Designing an antibody Fv against a 4Fe-4S ferredoxin iron-sulfur binding domain protein

Target sequence: MALYITEDCISCGVCVDECPNNAIDYAESGYAINPDLCTECVGDFDAPQCMENCPSEAIQPDPNYQESKEDLLAKKERISG

Starting heavy and light chains, each numbered sequentially: VH: EVKLVESGGGLVAPGGSLKLSCAASGFTSSKSIDSWVRQTPEKRLEWVAYILSGSGRAYYPDTVKGRFTISRDNAKNTLYLQMSSLKSEDTAIYYCIRLQLYITYWGQGTTLTVSS VL: DVLMTQTPLSLPVSLGDQASISCRSSQTPLHNTEHIQLEWYLQKPGQSPKLLIYRVSNRYSGVPDRFSGSGSGTDFTLKISRVEAEDLGVYYCFQFLELLYTFGGGTKLEIK

Predicted complex (target, then binder):
């Protein structure tokens, strides 16, 4: 997982609708991104749709947790089928 | 300075159509939720549509779904509301609003009157 | 549908009084968060609503410190510590939460 949701989130919920893999759901402290389902939109879009549509800019890359484009494409293939 | 300016309001017969525009200027970020909100003669505020700046996904309440279409021209930084099958209950002041970061910005409003 | 219930509908005051306006949402947040986009507005005749408070308790630029917002979950309050003549008008609360906009019905702050 290379994306996470910060405390700048305003709980608008739009990122849930924008995720092609349904990787965003509710957790104890707010919305959370499931790393097993998050492809950073590689294979679907040119950029992560949750980040592109977040009005408070609360979704950020995790610099300590990076996945290669190759890894993300493989993940997308596994999720799709 | 940021600014939202609505235009296109007027008097329309029931069943008619009208397109509203909202020109945005002075904003430095492209990430926003852009919306049309109306204020009825009874002073009630209601949302009528919103659109996401990135994907362009649009949302509507049941009261206008199928009759109103929100759209955005990113190159012109302009928000539109295409209204059709207008009813007397659509009479209101229509405000363009933009939620960006934590601030909701409002235009001055444009008035739609639906009357025979 | 989700409702935002704003009370009172009319609030007569004398200048210098403290005023308190309440909004209650029927929409329970799906998770525990203090960072709800709940806003307070003042609308004067012939004008658009003007932002006072955003994100429950933050004063917008230029708003006097006699205005304060508080609350969490479904219950929110706007307080004015000493009402001045320029504070008269209609107050609205406004929330965008989990894909939904909701608006309070308004509170008219007026002189007794």
């Amino acid at each position: 997982m290379a994306l996470y949701i910060t405390e700048d989130c305003i709980s608008c919920g739009v990122c849930v609708d924008e995720c092609p893999n349904n990787a965003i759901d509710y957790a104890e402290s707010g919305y959370a991104i499931n790393p097993d389902l998050c492809t950073e939109c590689v294979g679907d879009f040119d950029a992560p749709q949750c980040m592109e549509n977040c009005p408070s800019e609360a979704i950020q890359p995790d610099p300590n947790y990076q996945e290669s484009k190759e890894d993300l494409l493989a993940k997308k293939e596994r999720i799709s089928g | 300075e940021v600014k939202l300016v609505e235009s296109g309001g007027g008097l329309v017969a029931p069943g008619g159509s009208l397109k509203l525009s909202c020109a945005a200027s002075g904003f430095t970020s492209s990430k926003s939720i852009d919306s049309w909100v109306r204020q009825t003669p009874e002073k009630r505020l209601e949302w009528v549509a919103y659109i996401l700046s990135g994907s362009g996904r649009a949302y509507y309440p049941d009261t206008v779904k199928g009759r109103f279409t929100i759209s955005r021209d990113n190159a012109k930084n302009t928000l539109y509301l295409q209204m059709s099958s207008l009813k007397s209950e659509d009479t209101a002041i229509y405000y363009c609003i933009r939620l960006q970061l934590y601030i909701t910005y409002w235009g001055q409003g444009t008035t739609l009157t639906v009357s025979s | 549908d989700v409702l935002m219930t704003q009370t009172p509908l009319s609030l007569p005051v004398s200048l210098g009084d403290q005023a308190s306006i309440s909004c209650r949402s029927s929409q329970t947040p799906l998770h525990n968060t203090e960072h709800i986009q709940l806003e307070w507005y003042l609308q004067k005749p012939g004008q658009s609503p003007k932002l006072l408070i955003y994100r429950v308790s933050n004063r917008y630029s230029g708003v006097p410190d006699r205005f304060s917002g508080s609350g969490s979950g479904t219950d929110f309050t706007l307080k004015i510590s000493r009402v001045e003549a320029e504070d008269l008008g209609v107050y609205y609360c406004f929330q965008f939460l989990e894909l939904l906009y909701t608006f309070g019905g308004g509170t008219k702050l007026e002189i007794k």

All structures and binding outcomes here are computed predictions, not measurements.

Trial 1. The changes are heavy I33V + heavy R57I + light F96Y. Heavy Ile33 rests on target Pro55, and light Phe96 on target Cys12. Heavy Arg57 hydrogen-bonds to the target Asp17 backbone and forms a salt bridge with Glu18. The set is predicted to be strongly deleterious. No reliable binding mode emerges, so lost charge pairing is only one possible cause.

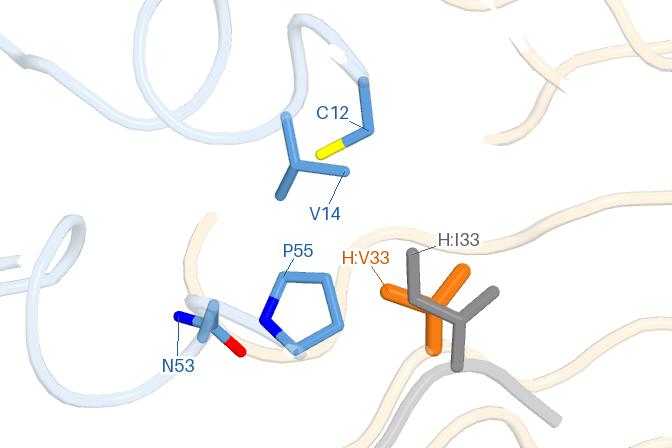
Heavy I33V beside target Cys12, Val14 and Pro55, with the old side chain gray, the new one orange and the target blue. Only one of the repeated predictions is pictured each time, with dashes for its possible hydrogen bonds; a bond that most other predictions lack is treated as absent in the text.

Trial 2. Next come heavy L52I + heavy S55P + light F96M. Heavy Leu52 lies against target Val14, Glu18 and Asn53, heavy Ser55 hydrogen-bonds to the latter two, and light Phe96 touches target Cys12. The calculation disfavors the combination. Its placement is uncertain, but proline lacks serine's hydroxyl and backbone NH, which may matter.

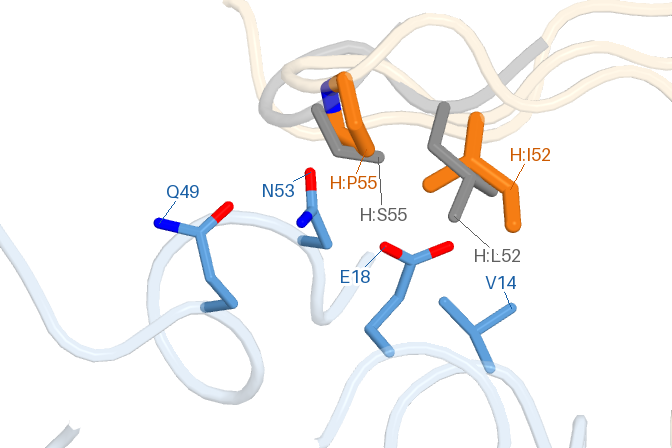
Heavy L52I + S55P near target Val14, Glu18 and Asn53.

Trial 3. Heavy S55F + heavy Q100A + light L30F replaces the same serine, a glutamine grazing target Pro55, and a leucine against target Tyr26. The result is predicted to be damaging. Again the complex cannot be modelled with confidence, and the recurring loss of the heavy Ser55 hydroxyl is a plausible factor.

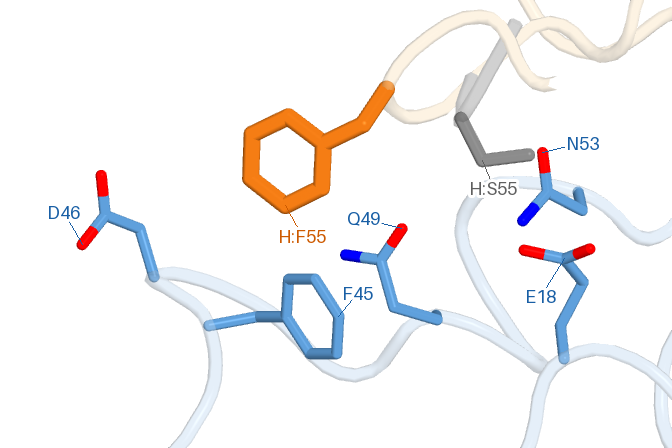
Heavy S55F near target Glu18, Gln49 and Asn53.

Trial 4. Heavy R57Y + L101S alters the salt-bridging arginine and a CDR-H3 leucine that touches target Ser56 and Glu57 and bonds backbone to backbone with Pro55. The modelled interaction gets weaker. Heavy Ser101 keeps only the backbone bond, while heavy Tyr57 merely leans on target Glu18. An uncharged ring probably suits this acidic helix poorly.

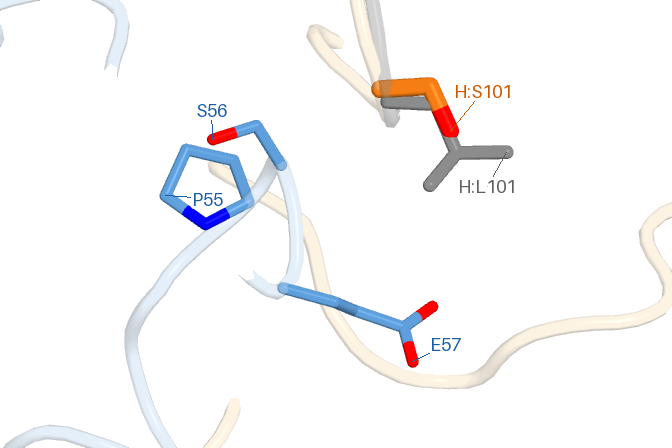
Heavy L101S beside target Pro55, Ser56 and Glu57.

Trial 5. In heavy R57K + light I36R + light L97I, the arginine changes along with light Ile36, which brushes target Ile10, and light Leu97, which contacts target Ser11. The outcome is predicted to be neutral, so the starting design stays. The light-chain replacements make similar contacts, and heavy Lys57 forms a salt bridge with target Asp17. Positive charge may matter more than which acid it meets.

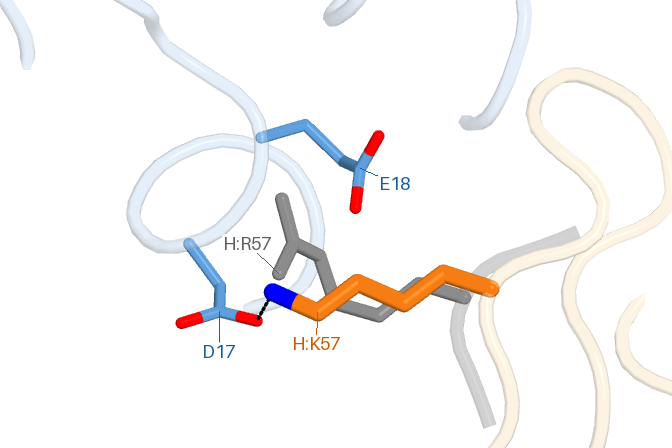
Heavy R57K beside target Asp17 and Glu18.

Trial 6. Light L30F + H35Q changes CDR-L1, where Leu30 touches target Tyr26 and His35 skims the target loop at Glu7 and Cys9 to Ser11. The pair is predicted to be beneficial and becomes the best design so far. Light Phe30 keeps the Tyr26 contact, light Gln35 settles against target Cys9, and light His31 gains a hydrogen bond to target Ser11. Flexible glutamine may fit this loop more closely.

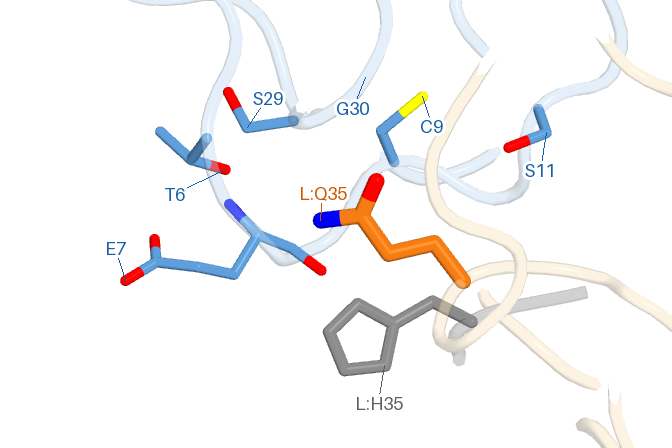
Light H35Q near target Glu7, Cys9 and Ser11.

Trial 7. Consider heavy R57L + L99Q + Y102F. Arg57 pairs with target Glu18, Leu99 touches target Ile10, and Tyr102 lies on target Asp8 and Ile10, hydrogen-bonding to Asp8. The calculation strongly disfavors this set. Heavy Gln99 and Phe102 still reach Ile10, but the salt bridge and hydrogen bond disappear. Leaving both acids without these partners probably costs binding.

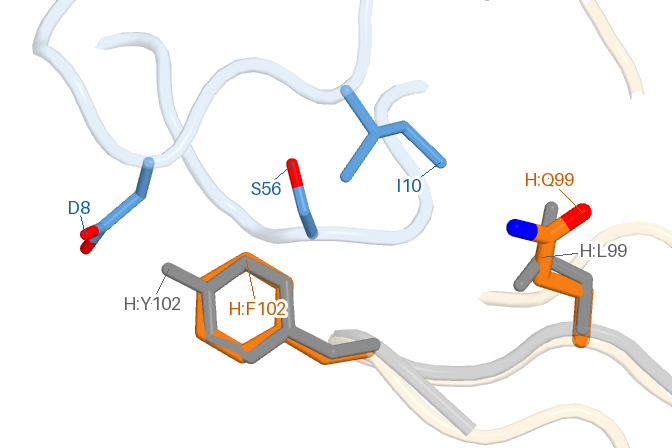
Heavy Y102F + L99Q near target Asp8, Ile10 and Ser56.

Trial 8. The changes are heavy L101G + light T33N + light E98D. Heavy Leu101 contacts target Pro55 to Glu57, and light Thr33 has no lasting partner. Light Glu98 touches target Tyr26 and makes backbone bonds with Ser11 and Cys12. The set is predicted to be advantageous and is carried forward. The backbone bonds persist, light Asn33 remains unengaged, and light Asp98 hydrogen-bonds to target Tyr31. Its shorter side chain may position the carboxylate better, although no change is isolated.

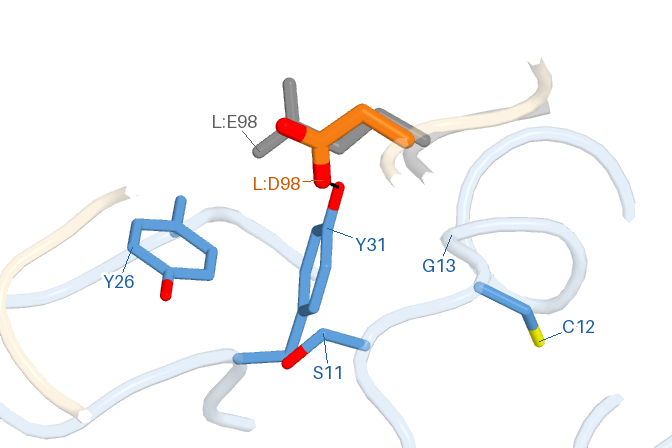
Light E98D near target Ser11, Cys12, Tyr26 and Tyr31.

Trial 9. Heavy S29D + L52R + G101P replaces a serine hydrogen-bonded to target Glu57, the leucine on target Val14, and the glycine bonded to the target Pro55 backbone. The modelled interaction gets much weaker. With no dependable structure, explanations are tentative: aspartate could repel Glu57, arginine could crowd Val14, and proline cannot donate a backbone hydrogen bond.

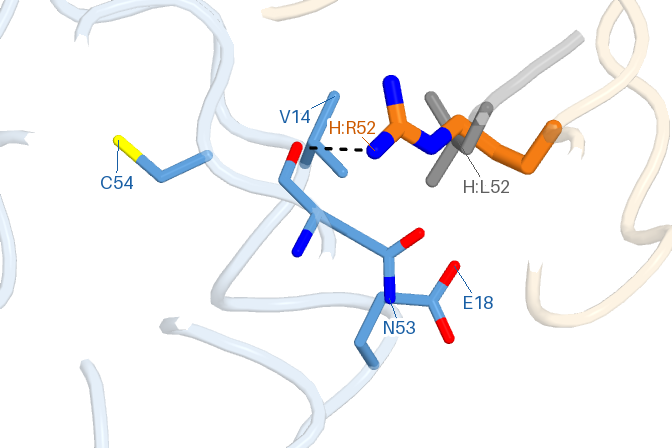
Heavy L52R near target Val14, Glu18 and Asn53.

Trial 10. Light F30L + Y101M concerns residues without persistent target contacts in this comparison. The pair is predicted to be tolerated, with no gain, and is not kept. Light Leu30 touches target Tyr26, while light Met101 finds no partner. Position 30 apparently accepts either leucine or phenylalanine.

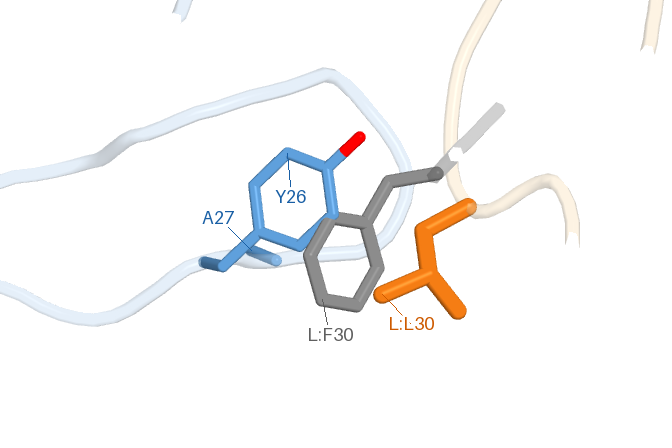
Light F30L beside target Tyr26 and Ala27.

Trial 11. In light F96I + L97F + Y101M, Phe96 touches target Cys12, Leu97 touches target Ser11, and Tyr101 has no steady partner. The calculation favors the combination, making it the best design so far. Light Ile96 retains its contact, light Met101 stays unengaged, and light Phe97 reaches both Ser11 and target Tyr26. Added aromatic packing is a plausible explanation.

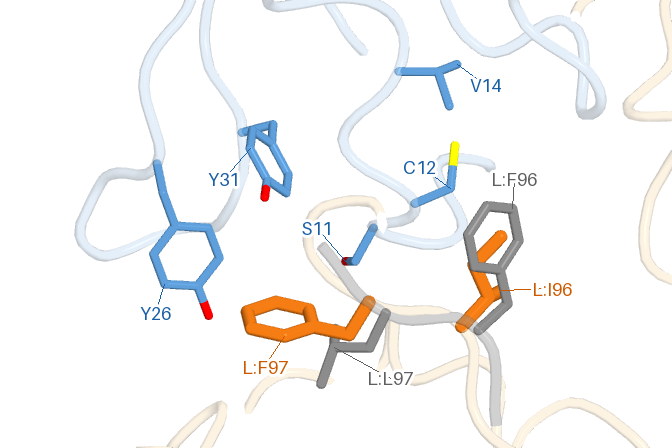
Light F96I + L97F near target Ser11, Cys12 and Tyr26.

Trial 12. Heavy Y102K + light Q37H + light F97Y replaces the tyrosine bonded to target Asp8, a glutamine on target Ile10, and the phenylalanine on target Ser11 and Tyr26. This is predicted to be very damaging. Light His37 and Tyr97 keep their packing, and Tyr97 adds a hydrogen bond to Tyr26. However, heavy Lys102 disengages, and light Arg55 trades its bonds to the target Glu7 and Cys9 backbone for Asp8. The fit along this loop seems disturbed.

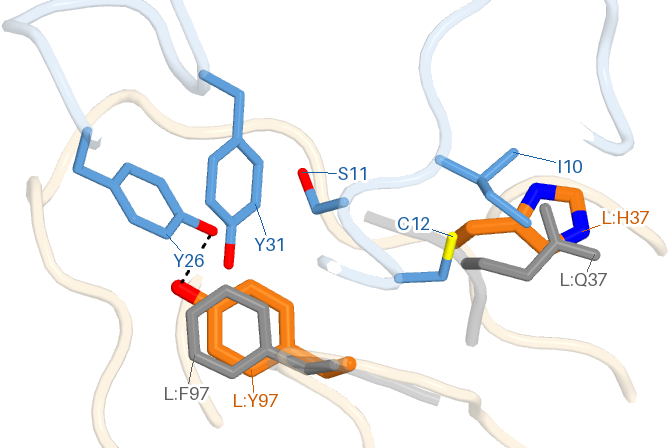
Light F97Y + Q37H near target Ile10, Ser11 and Tyr26.

Trial 13. Heavy Y102K + light I96F revisits the tyrosine on target Asp8, Ile10 and Ser56, and the isoleucine on target Cys12. The prediction is neutral, and neither change is retained. Light Phe96 touches Cys12, and heavy Lys102 now forms a salt bridge with Asp8, perhaps offsetting lost packing. Lysine alone therefore seems unlikely to explain trial 12.

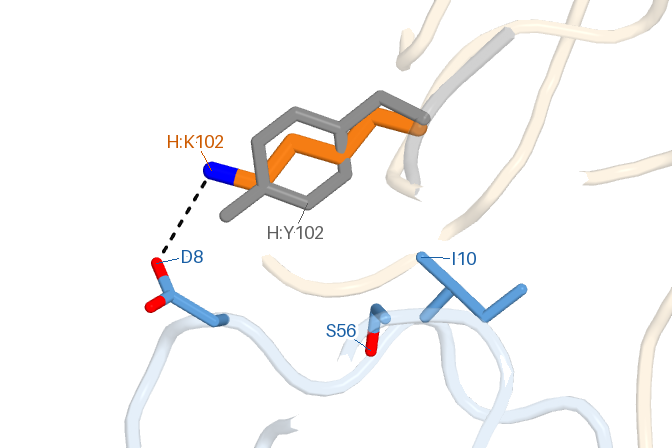
Heavy Y102K near target Asp8, Ile10 and Ser56.

Trial 14. The changes are heavy L52Y + light F30Y + light N33V. Heavy Leu52 contacts target Val14, Glu18 and Asn53, light Phe30 meets target Tyr26, and light Asn33 grazes target Ser11, Tyr26 and Gly30. They are predicted to be strongly deleterious. Heavy Tyr52 hydrogen-bonds to target Asp17 but leaves Asn53, light Tyr30 shifts to Ser11, and light Val33 is unengaged. A ring may fit poorly between the target helices.

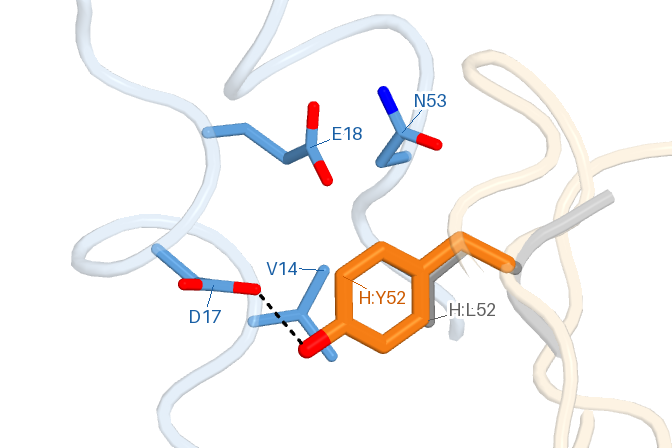
Heavy L52Y near target Val14, Asp17, Glu18 and Asn53.

Trial 15. Heavy L52F + heavy S55D + light F97Y alters the leucine and serine facing target Glu18 and Asn53, and the phenylalanine on target Ser11 and Tyr26. The modelled interaction weakens sharply. Heavy Phe52 leaves Asn53, and light Tyr97 loses Tyr26. Heavy Asp55 gives up serine's hydrogen bonds and puts negative charge beside Glu18, making repulsion a likely contributor.

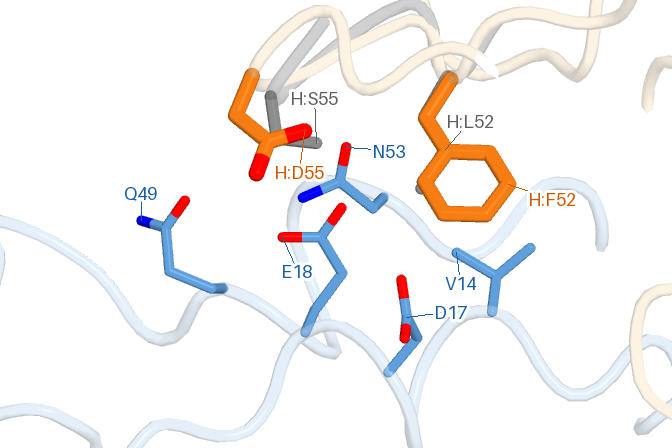
Heavy L52F + S55D near target Val14, Glu18 and Asn53.

Trial 16. In heavy Y59S + light D98I, the tyrosine hydrogen-bonds to target Asp17, while the aspartate bonds to target Tyr31 and the backbone of Ser11 and Cys12. The pair is heavily disfavored by the calculation. Heavy Ser59 appears too short to reach, light Ile98 keeps only the Cys12 bond, and light Phe97 loses its packing. Either lost polar side chain could be responsible.

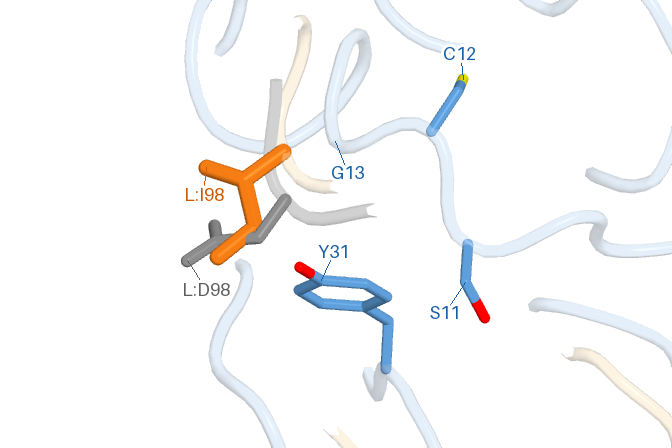
Light D98I near target Ser11, Cys12 and Tyr31.

Trial 17. Heavy I33Y + heavy L52N + light L99N replaces aliphatic residues surrounding target Val14. Heavy Ile33 also touches target Cys12 and Pro55, and light Leu99 meets target Cys12 and Gly13. The set is predicted to be highly damaging. Both asparagines make new hydrogen bonds, but heavy Tyr33 touches only Val14, and heavy Gly54 and Ser55 lose their bonds to target Asn53. The new polar contacts apparently cannot replace nonpolar packing.

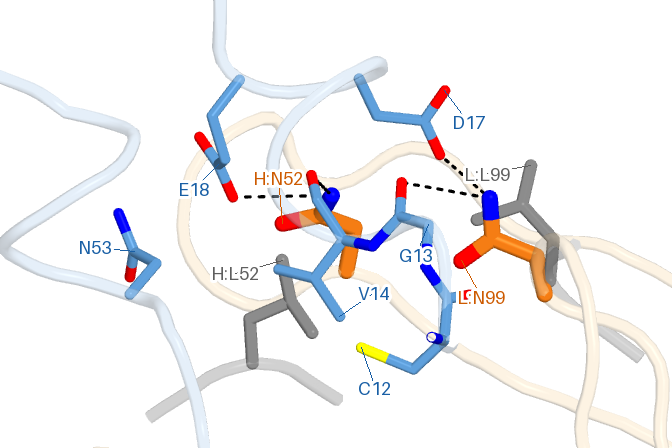
Light L99N + heavy L52N near target Gly13, Val14, Asp17 and Glu18.

The best design overall comes from trial 11 and combines heavy L101G with light L30F + T33N + H35Q + F96I + L97F + E98D + Y101M. It is predicted to bind much better than the starting design, with moderate confidence in the modelled interface.

Final sequences: VH: EVKLVESGGGLVAPGGSLKLSCAASGFTSSKSIDSWVRQTPEKRLEWVAYILSGSGRAYYPDTVKGRFTISRDNAKNTLYLQMSSLKSEDTAIYYCIRLQGYITYWGQGTTLTVSS VL: DVLMTQTPLSLPVSLGDQASISCRSSQTPFHNNEQIQLEWYLQKPGQSPKLLIYRVSNRYSGVPDRFSGSGSGTDFTLKISRVEAEDLGVYYCFQIFDLLMTFGGGTKLEIK

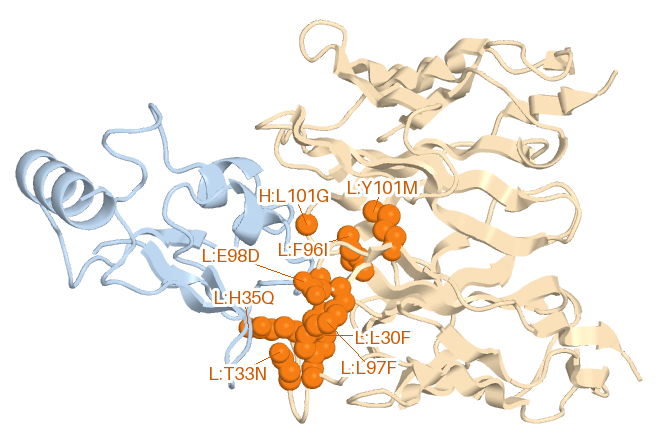
The final complex, with the target pale blue, the binder pale orange and side chains that differ from the start as orange spheres.

Although every trial combines changes, the predictions suggest a pattern. They favor aliphatic side chains at heavy 33, heavy 52 and light 99 around target Val14. Target Asp17, Glu18 and Asn53 are best met by a positive charge at heavy 57 and the hydroxyls of heavy Ser55 and Tyr59. Target Asp8 suits a hydrogen-bond donor at heavy 102, either tyrosine or, in one setting, lysine.

Along the target's Cys9 to Cys12 loop and nearby Tyr26 and Tyr31, the favored design uses light Gln35, a nonpolar residue at light 96, Phe97 and Asp98. It preserves backbone bonds from light 98 and 99 to that loop, and from heavy 101 to target Pro55. The calculations argue against rings or polar groups at heavy 52, negative charge beside target Glu18, uncharged residues at heavy 57, and proline at heavy 55 or 101.